Designing a minibinder against UPF0102 protein Ppro_1186

The target was the bacterial UPF0102 protein Ppro_1186.

Target sequence: MKRPGDGRQESPSSTARPDNRNTGSRGEEIATSFLGQQGYRILERNFRCKGGELDIVARAPGERSLVFVEVKTRRDRSYGPPQLAVTPFKQRQISKAALTWLSRNHLHDSQARFDVIAILLEDGGRHSIEHIVNAFELAY

Starting binder sequence: MELTERQRRRLGWLRGLFALFPNDEEIEEILRPFLGPDYEATFDRARREARDREDAIRRLLAAAER

Structure prediction before any mutation:
């Protein structure tokens, strides 16, 4: 005996906002996919050490440079235009993590740079991306 | 002494470590893969014999090139 479907409707969430907990995770997935499409090789994600974190570590195509990427994600324009600058405090945290990562991976004499990828999540599941190459120098 | 491009990158990295990390214990731990199995003696000697921080950094660079 079989029972064909009990139609349980599931309507798309027409009243819900995207979950704030998922905004950063979605931004990182978008950034990772974007870098892959541009020919970057992703080496590490969400690296943590004492005093610092790295969102994405990648190798640039062609140049073989290591790239430490900070991902900044926003939904909608509730706080005005994207703040693309990384604060001096955050630059130092990223720099500490980058130096630690380089040592652990025996890549401490590699050419490296710091990039920002800014992602704006828009209605309808769309997004826009801005990739700022060399957003800041090693902060010290 | 003339530095290669590789040596310049290593020097920049070492300067960053000494600028960003507040104490020698953290720097020594991070430098362990860089300096090899004798890292404690190498680090201690560079600190003791160096005239200043930059000299210590250059001594560590030379030790790592071996």
């Amino acid at each position: 005996m079989k029972r064909p479907g009990d139609g349980r409707q599931e309507s798309p969430s027409s009243t819900a906002r995207p979950d704030n907990r998922n905004t950063g995770s979605r931004g990182e997935e978008i950034a990772t996919s974007f870098l892959g499409q541009q020919g970057y090789r992703i080496l590490e994600r969400n690296f943590r050490c004492k005093g610092g974190e790295l969102d994405i570590v990648a190798r640039a195509p062609g140049e073989r440079s290591l790239v430490f990427v900070e991902v900044k994600t926003r939904r909608d324009r509730s706080y005005g235009p994207p703040q693309l600058a990384v604060t001096p405090f955050k630059q130092r945290q990223i720099s500490k993590a980058a130096l630690t990562w380089l040592s652990r991976n025996h890549l401490h004499d590699s050419q490296a740079r710091f990039d920002v990828i800014a992602i704006l999540l828009e209605d309808g599941g769309r997004h826009s991306i801005e990739h700022i190459v060399n957003a800041f120098e090693l902060a010290y | 002494m003339e530095l290669t491009e590789r040596q310049r990158r290593r020097l920049g990295w070492l300067r960053g470590l000494f600028a960003l990390f507040p104490n020698d214990e953290e720097i020594e731990e991070i430098l362990r893969p860089f300096l090899g199995p004798d890292y404690e003696a190498t680090f201690d000697r560079a600190r003791r014999e160096a005239r200043d921080r930059e000299d210590a950094i250059r001594r560590l660079l030379a030790a790592a090139e071996r």

Every structure and binding outcome described here was computed, and none was measured.

The first variant, R6G+R9H, was less likely to bind than the starting design, by the model. Both arginines sat in the binder's first helix, where R6 formed a salt bridge with the target's D109, and R9 hydrogen-bonded to the D109 backbone and lay against target residues S110 and Q111. Without them, the binder could not be placed reliably. Losing long, positive side chains beside an aspartate is a plausible cause, though the two substitutions were not tested separately.

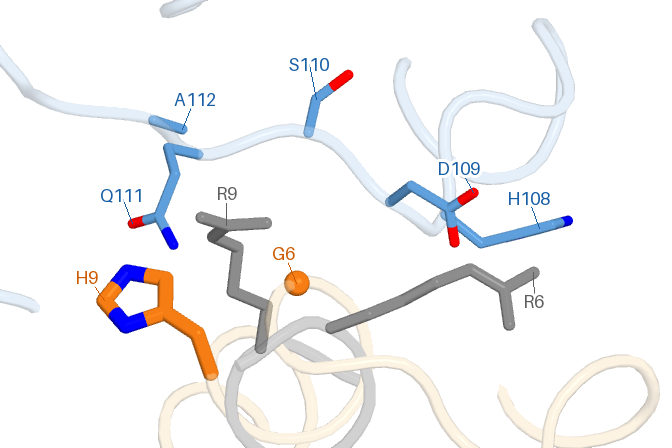
R6G+R9H near target residues H108 to A112, with old side chains in gray, new ones in orange and the target's residues in blue. The close-ups each come from a single predicted structure, whose polar contacts are dashed; the text counts only contacts that most of the models share.

L20Q+I30M, also made from the starting design, gave weaker predicted binding. The binder's L20, in the first helix, had nestled among the target's R92, S95, K96 and Y140, while I30, in the second helix, hydrogen-bonded through its backbone to the target's S103. The variant had no dependable docked structure. A polar glutamine may suit the carbon-rich parts of those side chains less well than leucine, but the methionine could also have contributed.

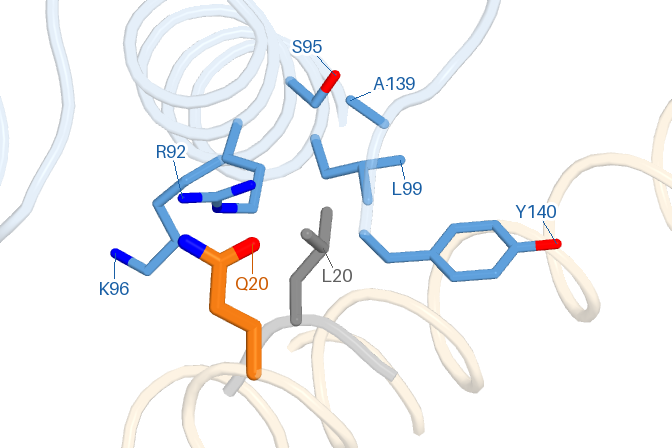
L20Q among target residues R92, S95, K96, L99, A139 and Y140.

With R10K, predicted binding was much stronger, and this became the best design so far. In the binder's first helix, the arginine had made a hydrogen bond to the target's H108 and a salt bridge with its D109. Lysine still rested against both residues but made neither bond, so the contacts do not explain the gain. Perhaps its slimmer tip fitted more easily while keeping a positive charge near the aspartate.

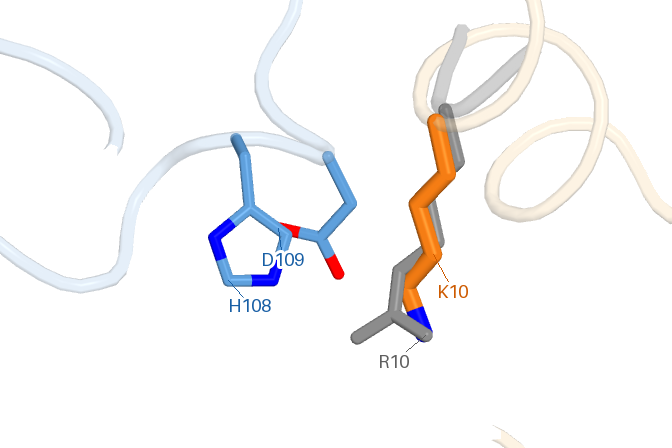
R10K beside the target's H108 and D109.

Adding E40Y made the design more likely to bind, by the model. Position 40 lay in the binder's third helix, and neither glutamate nor tyrosine made lasting contact with the target. Trading a negative charge for an aromatic ring may have acted indirectly, through the binder's fold or overall charge. The best design so far now carried R10K+E40Y.

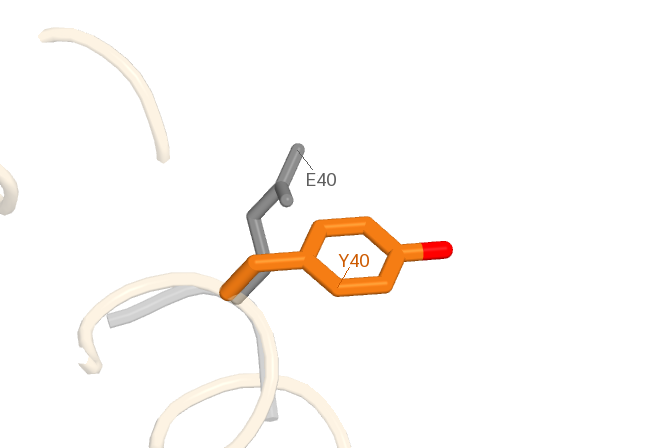
E40Y, with no target residue close enough to be drawn.

Next came G16L, for which predicted binding was much weaker. This glycine in the first helix had only grazed the target's L99, L138 and Y140. Leucine pressed against L99 and L138, but the binder's L20 lost its contact with the target's R92. Although leucine matches such hydrophobic neighbors chemically, its bulk may have kept the helix from settling as it did with glycine.

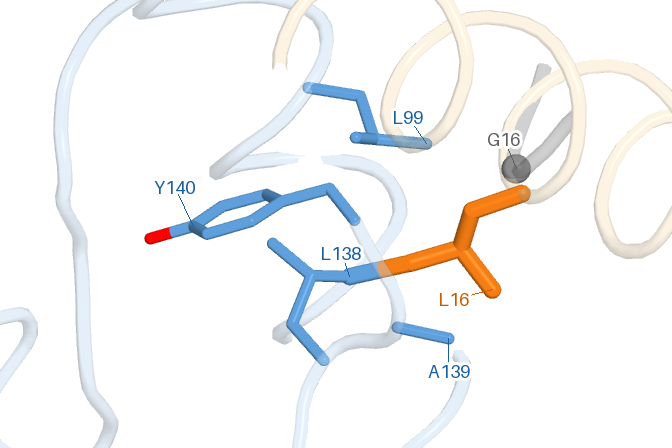
G16L near the target's L99, L138, A139 and Y140.

The model rated F34Q much less likely to bind than the best design so far. The phenylalanine, in the binder's second helix, had leaned on the target's H108. Glutamine hydrogen-bonded to the target's S103 and H108, while the binder's P33 lost its contact with S103. The new bonds apparently did not make up for the aromatic ring and the neighboring packing. Polar groups must give up bonds to water when they pair, so an added hydrogen bond need not be a net gain.

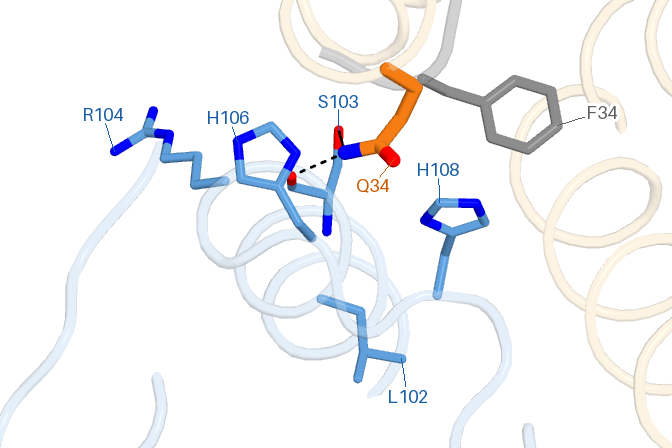
F34Q with target residues L102, S103, R104, H106 and H108.

E28K left predicted binding about the same and was not kept. Neither side chain at this position in the second helix had a steady contact with the target, which may be why even a reversal of charge mattered so little.

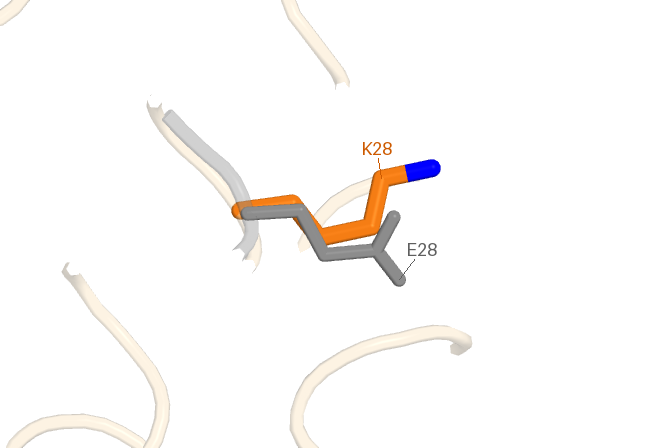
E28K, with no target residue near enough to show.

E26M made predicted binding much weaker. The binder's E26, also in the second helix, had formed a salt bridge with the target's K50. Methionine still touched that lysine but had no charge to pair with it, suggesting that the glutamate's charge mattered more than simple contact.

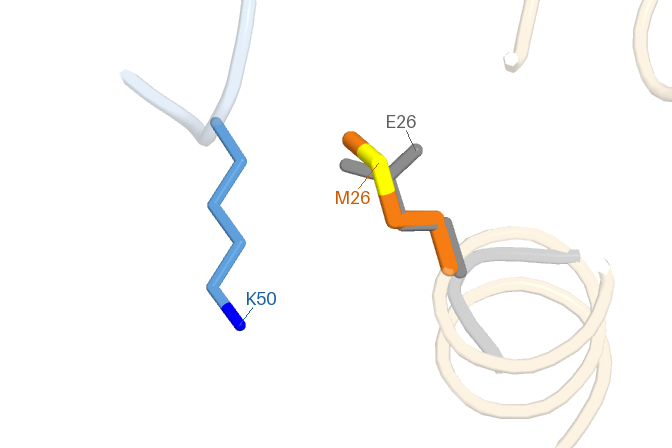
E26M beside the target's K50.

The L20I variant was much less likely to bind, by the model. Leucine had fitted against the target's R92, S95, K96 and Y140, and with isoleucine no trustworthy binding arrangement emerged. The two residues are equal in size and both hydrophobic, but isoleucine branches closer to the backbone and is less favorable in a helix. This site therefore seems sensitive to shape, a reading consistent with the earlier variant containing L20Q.

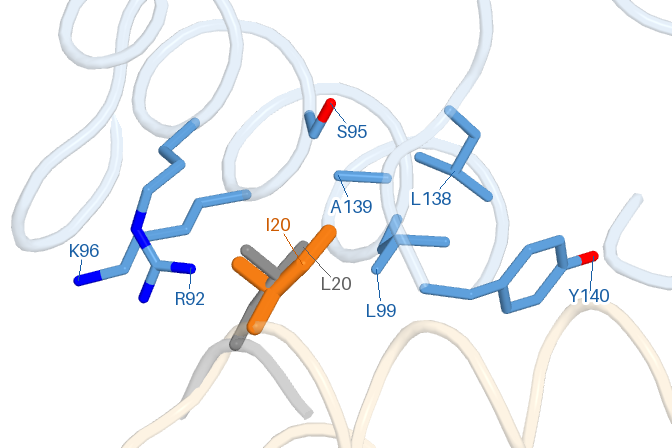
L20I among target residues including R92, S95, K96 and Y140.

For E26Q+F34R, predicted binding was much weaker. Glutamine at binder position 26 gave up the salt bridge with the target's K50 and found no steady partner. Arginine at position 34 touched the target's S103, H106 and H108 and hydrogen-bonded to H106. Meanwhile, the binder's W13 lost contact with the target's L102, as did the binder's P33 with S103. Either substitution could have done the harm, since both positions had already proved sensitive on their own.

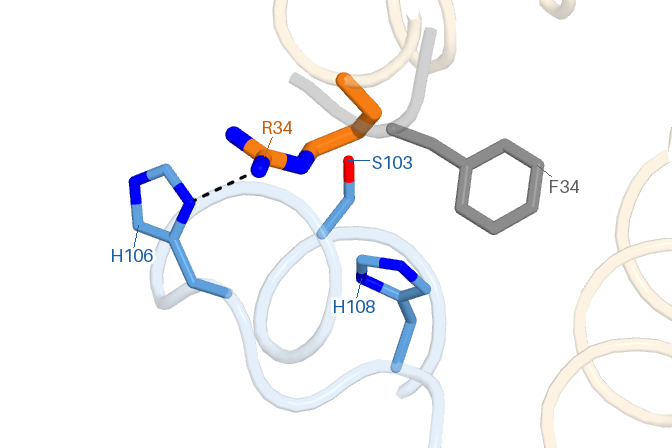
F34R with the target's S103, H106 and H108.

E26R left the binder much less likely to bind, according to the model. The salt bridge to the target's K50 disappeared, the arginine made no lasting target contact, and the binder's K10 came away from the target's H108. Repulsion between arginine and lysine may have played a part, but the loss shared with E26M and E26Q was the negative charge.

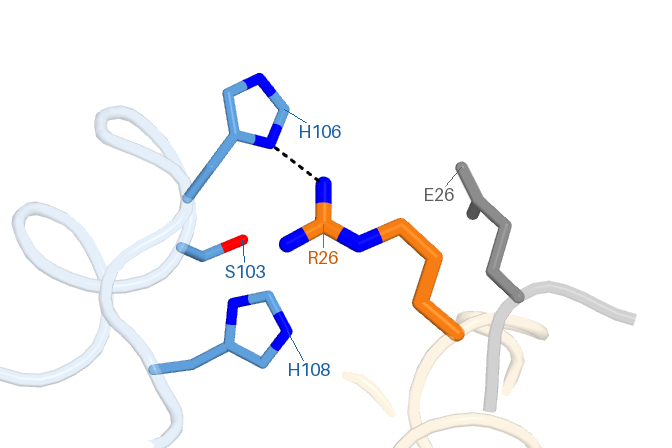
E26R, with the old binder laid onto the new pose and the target's S103, H106 and H108 drawn.

The pair A19W+F21S gave much weaker predicted binding. The binder's A19, late in the first helix, had touched the target's Y140, and F21, in the following loop, had lain against the target's K96. Tryptophan reached the target's R92 and A139 instead, serine made no steady contact, and the binder shifted. Its E26 and E29 gained salt bridges with the target's K96 and R104, respectively, while its L20 lost Y140. Added bulk at 19, the missing ring at 21, or both may have displaced it.

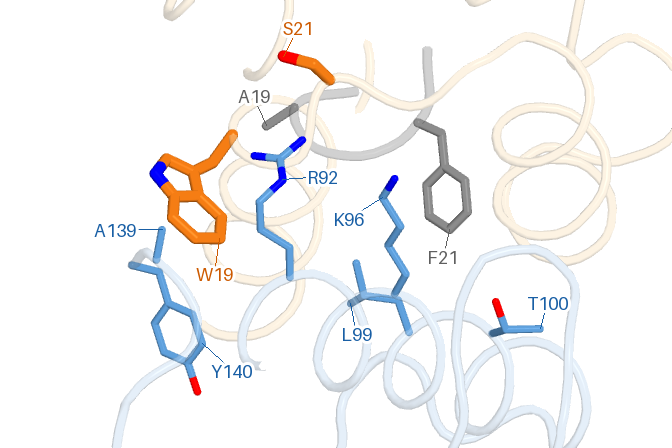
A19W+F21S near target residues R92, K96, L99, T100, A139 and Y140.

With W13I, the design was much less likely to bind, by the model. From the first helix, tryptophan had spanned the target's L99, L102, S103 and H108 and hydrogen-bonded to the L99 backbone. The variant could not be docked with confidence. Isoleucine has neither the broad ring system nor its NH donor, so hydrophobic character alone was probably not enough.

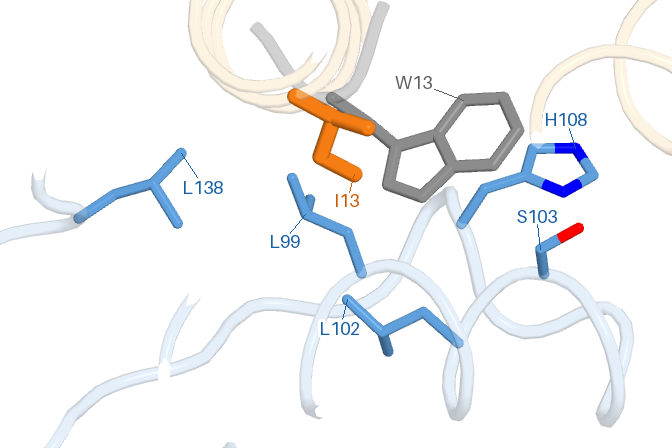
W13I among the target's L99, L102, S103, H108 and L138.

L3Y+E28K gave stronger predicted binding, and both substitutions joined R10K+E40Y in the best design so far. Neither position 3, in the loop at the binder's start, nor position 28 held a steady target contact before or after, so the interface offers no explanation. Because E28K alone had made little difference, the gain probably came from L3Y or from the combination.

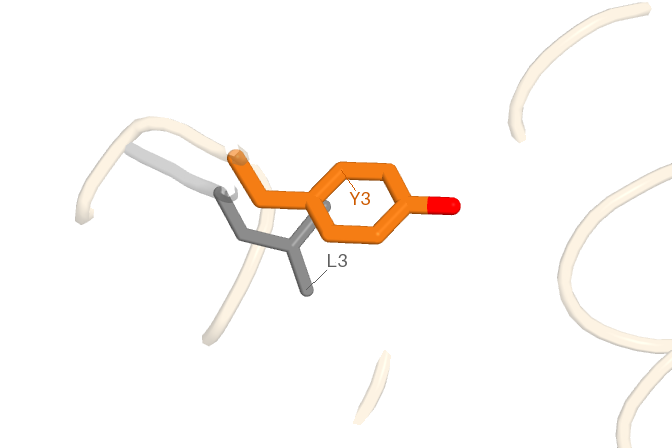
L3Y, with no target residue within drawing distance.

On that background, P33N made predicted binding much weaker. The proline, in the binder's second helix, had rested on the target's S103, whereas asparagine touched the target's H106 instead. Proline's rigid ring may have both supplied a snug contact and set the local shape of the backbone.

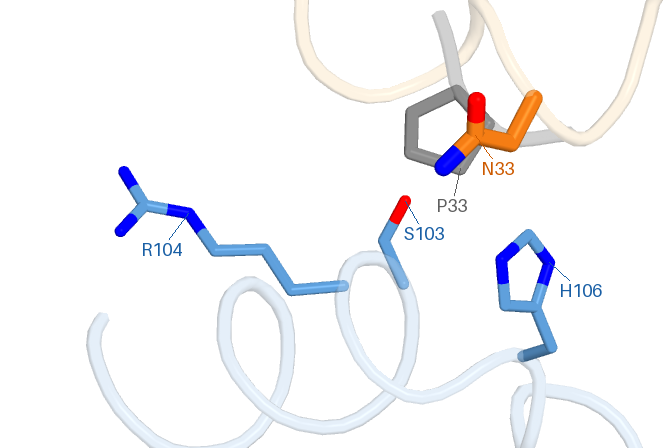
P33N near the target's S103, R104 and H106.

By the model, I30Q was about as likely to bind as the best design so far, and it was not carried forward. Glutamine kept the backbone hydrogen bond to the target's S103 and added packing and a hydrogen bond with the target's T100. A bond made through the backbone can survive a change of side chain, which may explain the tolerance, while the added contacts brought no clear benefit.

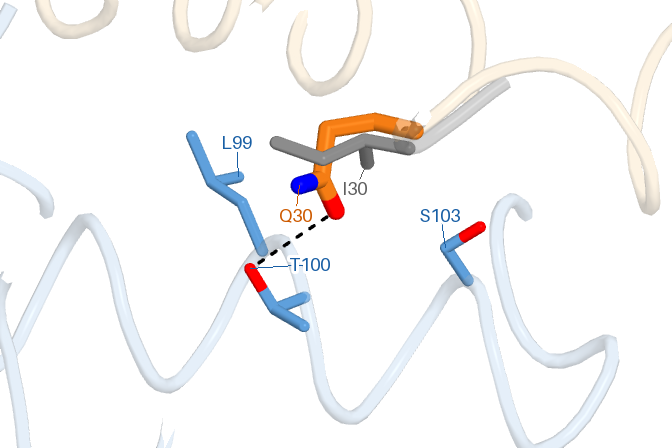
I30Q with target residues L99, T100 and S103.

Predicted binding for F21W+E26L was much weaker. Tryptophan in the binder's loop kept phenylalanine's contact with the target's K96 and also reached its L99. In the best design so far, the binder's E26 only brushed the target's K50, and leucine did the same, so the contacts do not clearly explain the drop. Losing the negative charge fits the other variants at position 26, but the larger ring could also have been responsible.

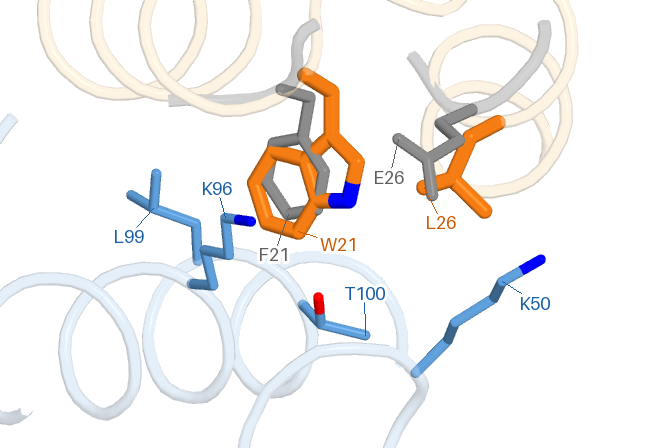
F21W+E26L with the target's K50, K96, L99 and T100.

The best design overall carried L3Y+R10K+E28K+E40Y. By the model, it was much more likely to bind than the starting design, and its interface was predicted with confidence.

Final binder sequence: MEYTERQRRKLGWLRGLFALFPNDEEIKEILRPFLGPDYYATFDRARREARDREDAIRRLLAAAER

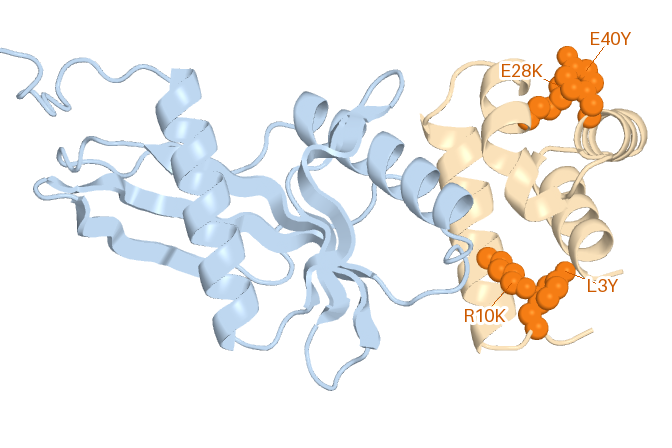
The whole final complex, with the target in pale blue, the binder in pale orange and the side chains that differ from the start as orange spheres.

Against this target, the predictions favor a binder whose first helix carries most of the interface. That means tryptophan at binder position 13, against the target's L99, L102, S103 and H108, and leucine at 20, against the target's R92 and S95. Near the target's D109 they favor positive side chains, with lysine preferred to arginine at 10, and arginines at 6 and 9, which were tested only together. In the binder's second helix, they favor proline at 33 against the target's S103, phenylalanine at 34 against the target's H108, and glutamate at 26, even though its salt bridge did not persist in the final design. Position 30 tolerated glutamine, and the variants with tyrosine at 3 and 40 suggest that sites away from the interface can also help.

The predictions argue against bulk at binder position 16, isoleucine at 13 or 20, and removing the negative charge at 26. On the less certain evidence of paired substitutions, they also favor keeping alanine at 19 and phenylalanine at 21. They give no support to trading the rings at 33 and 34 for polar side chains, even where the replacement offers new hydrogen bonds.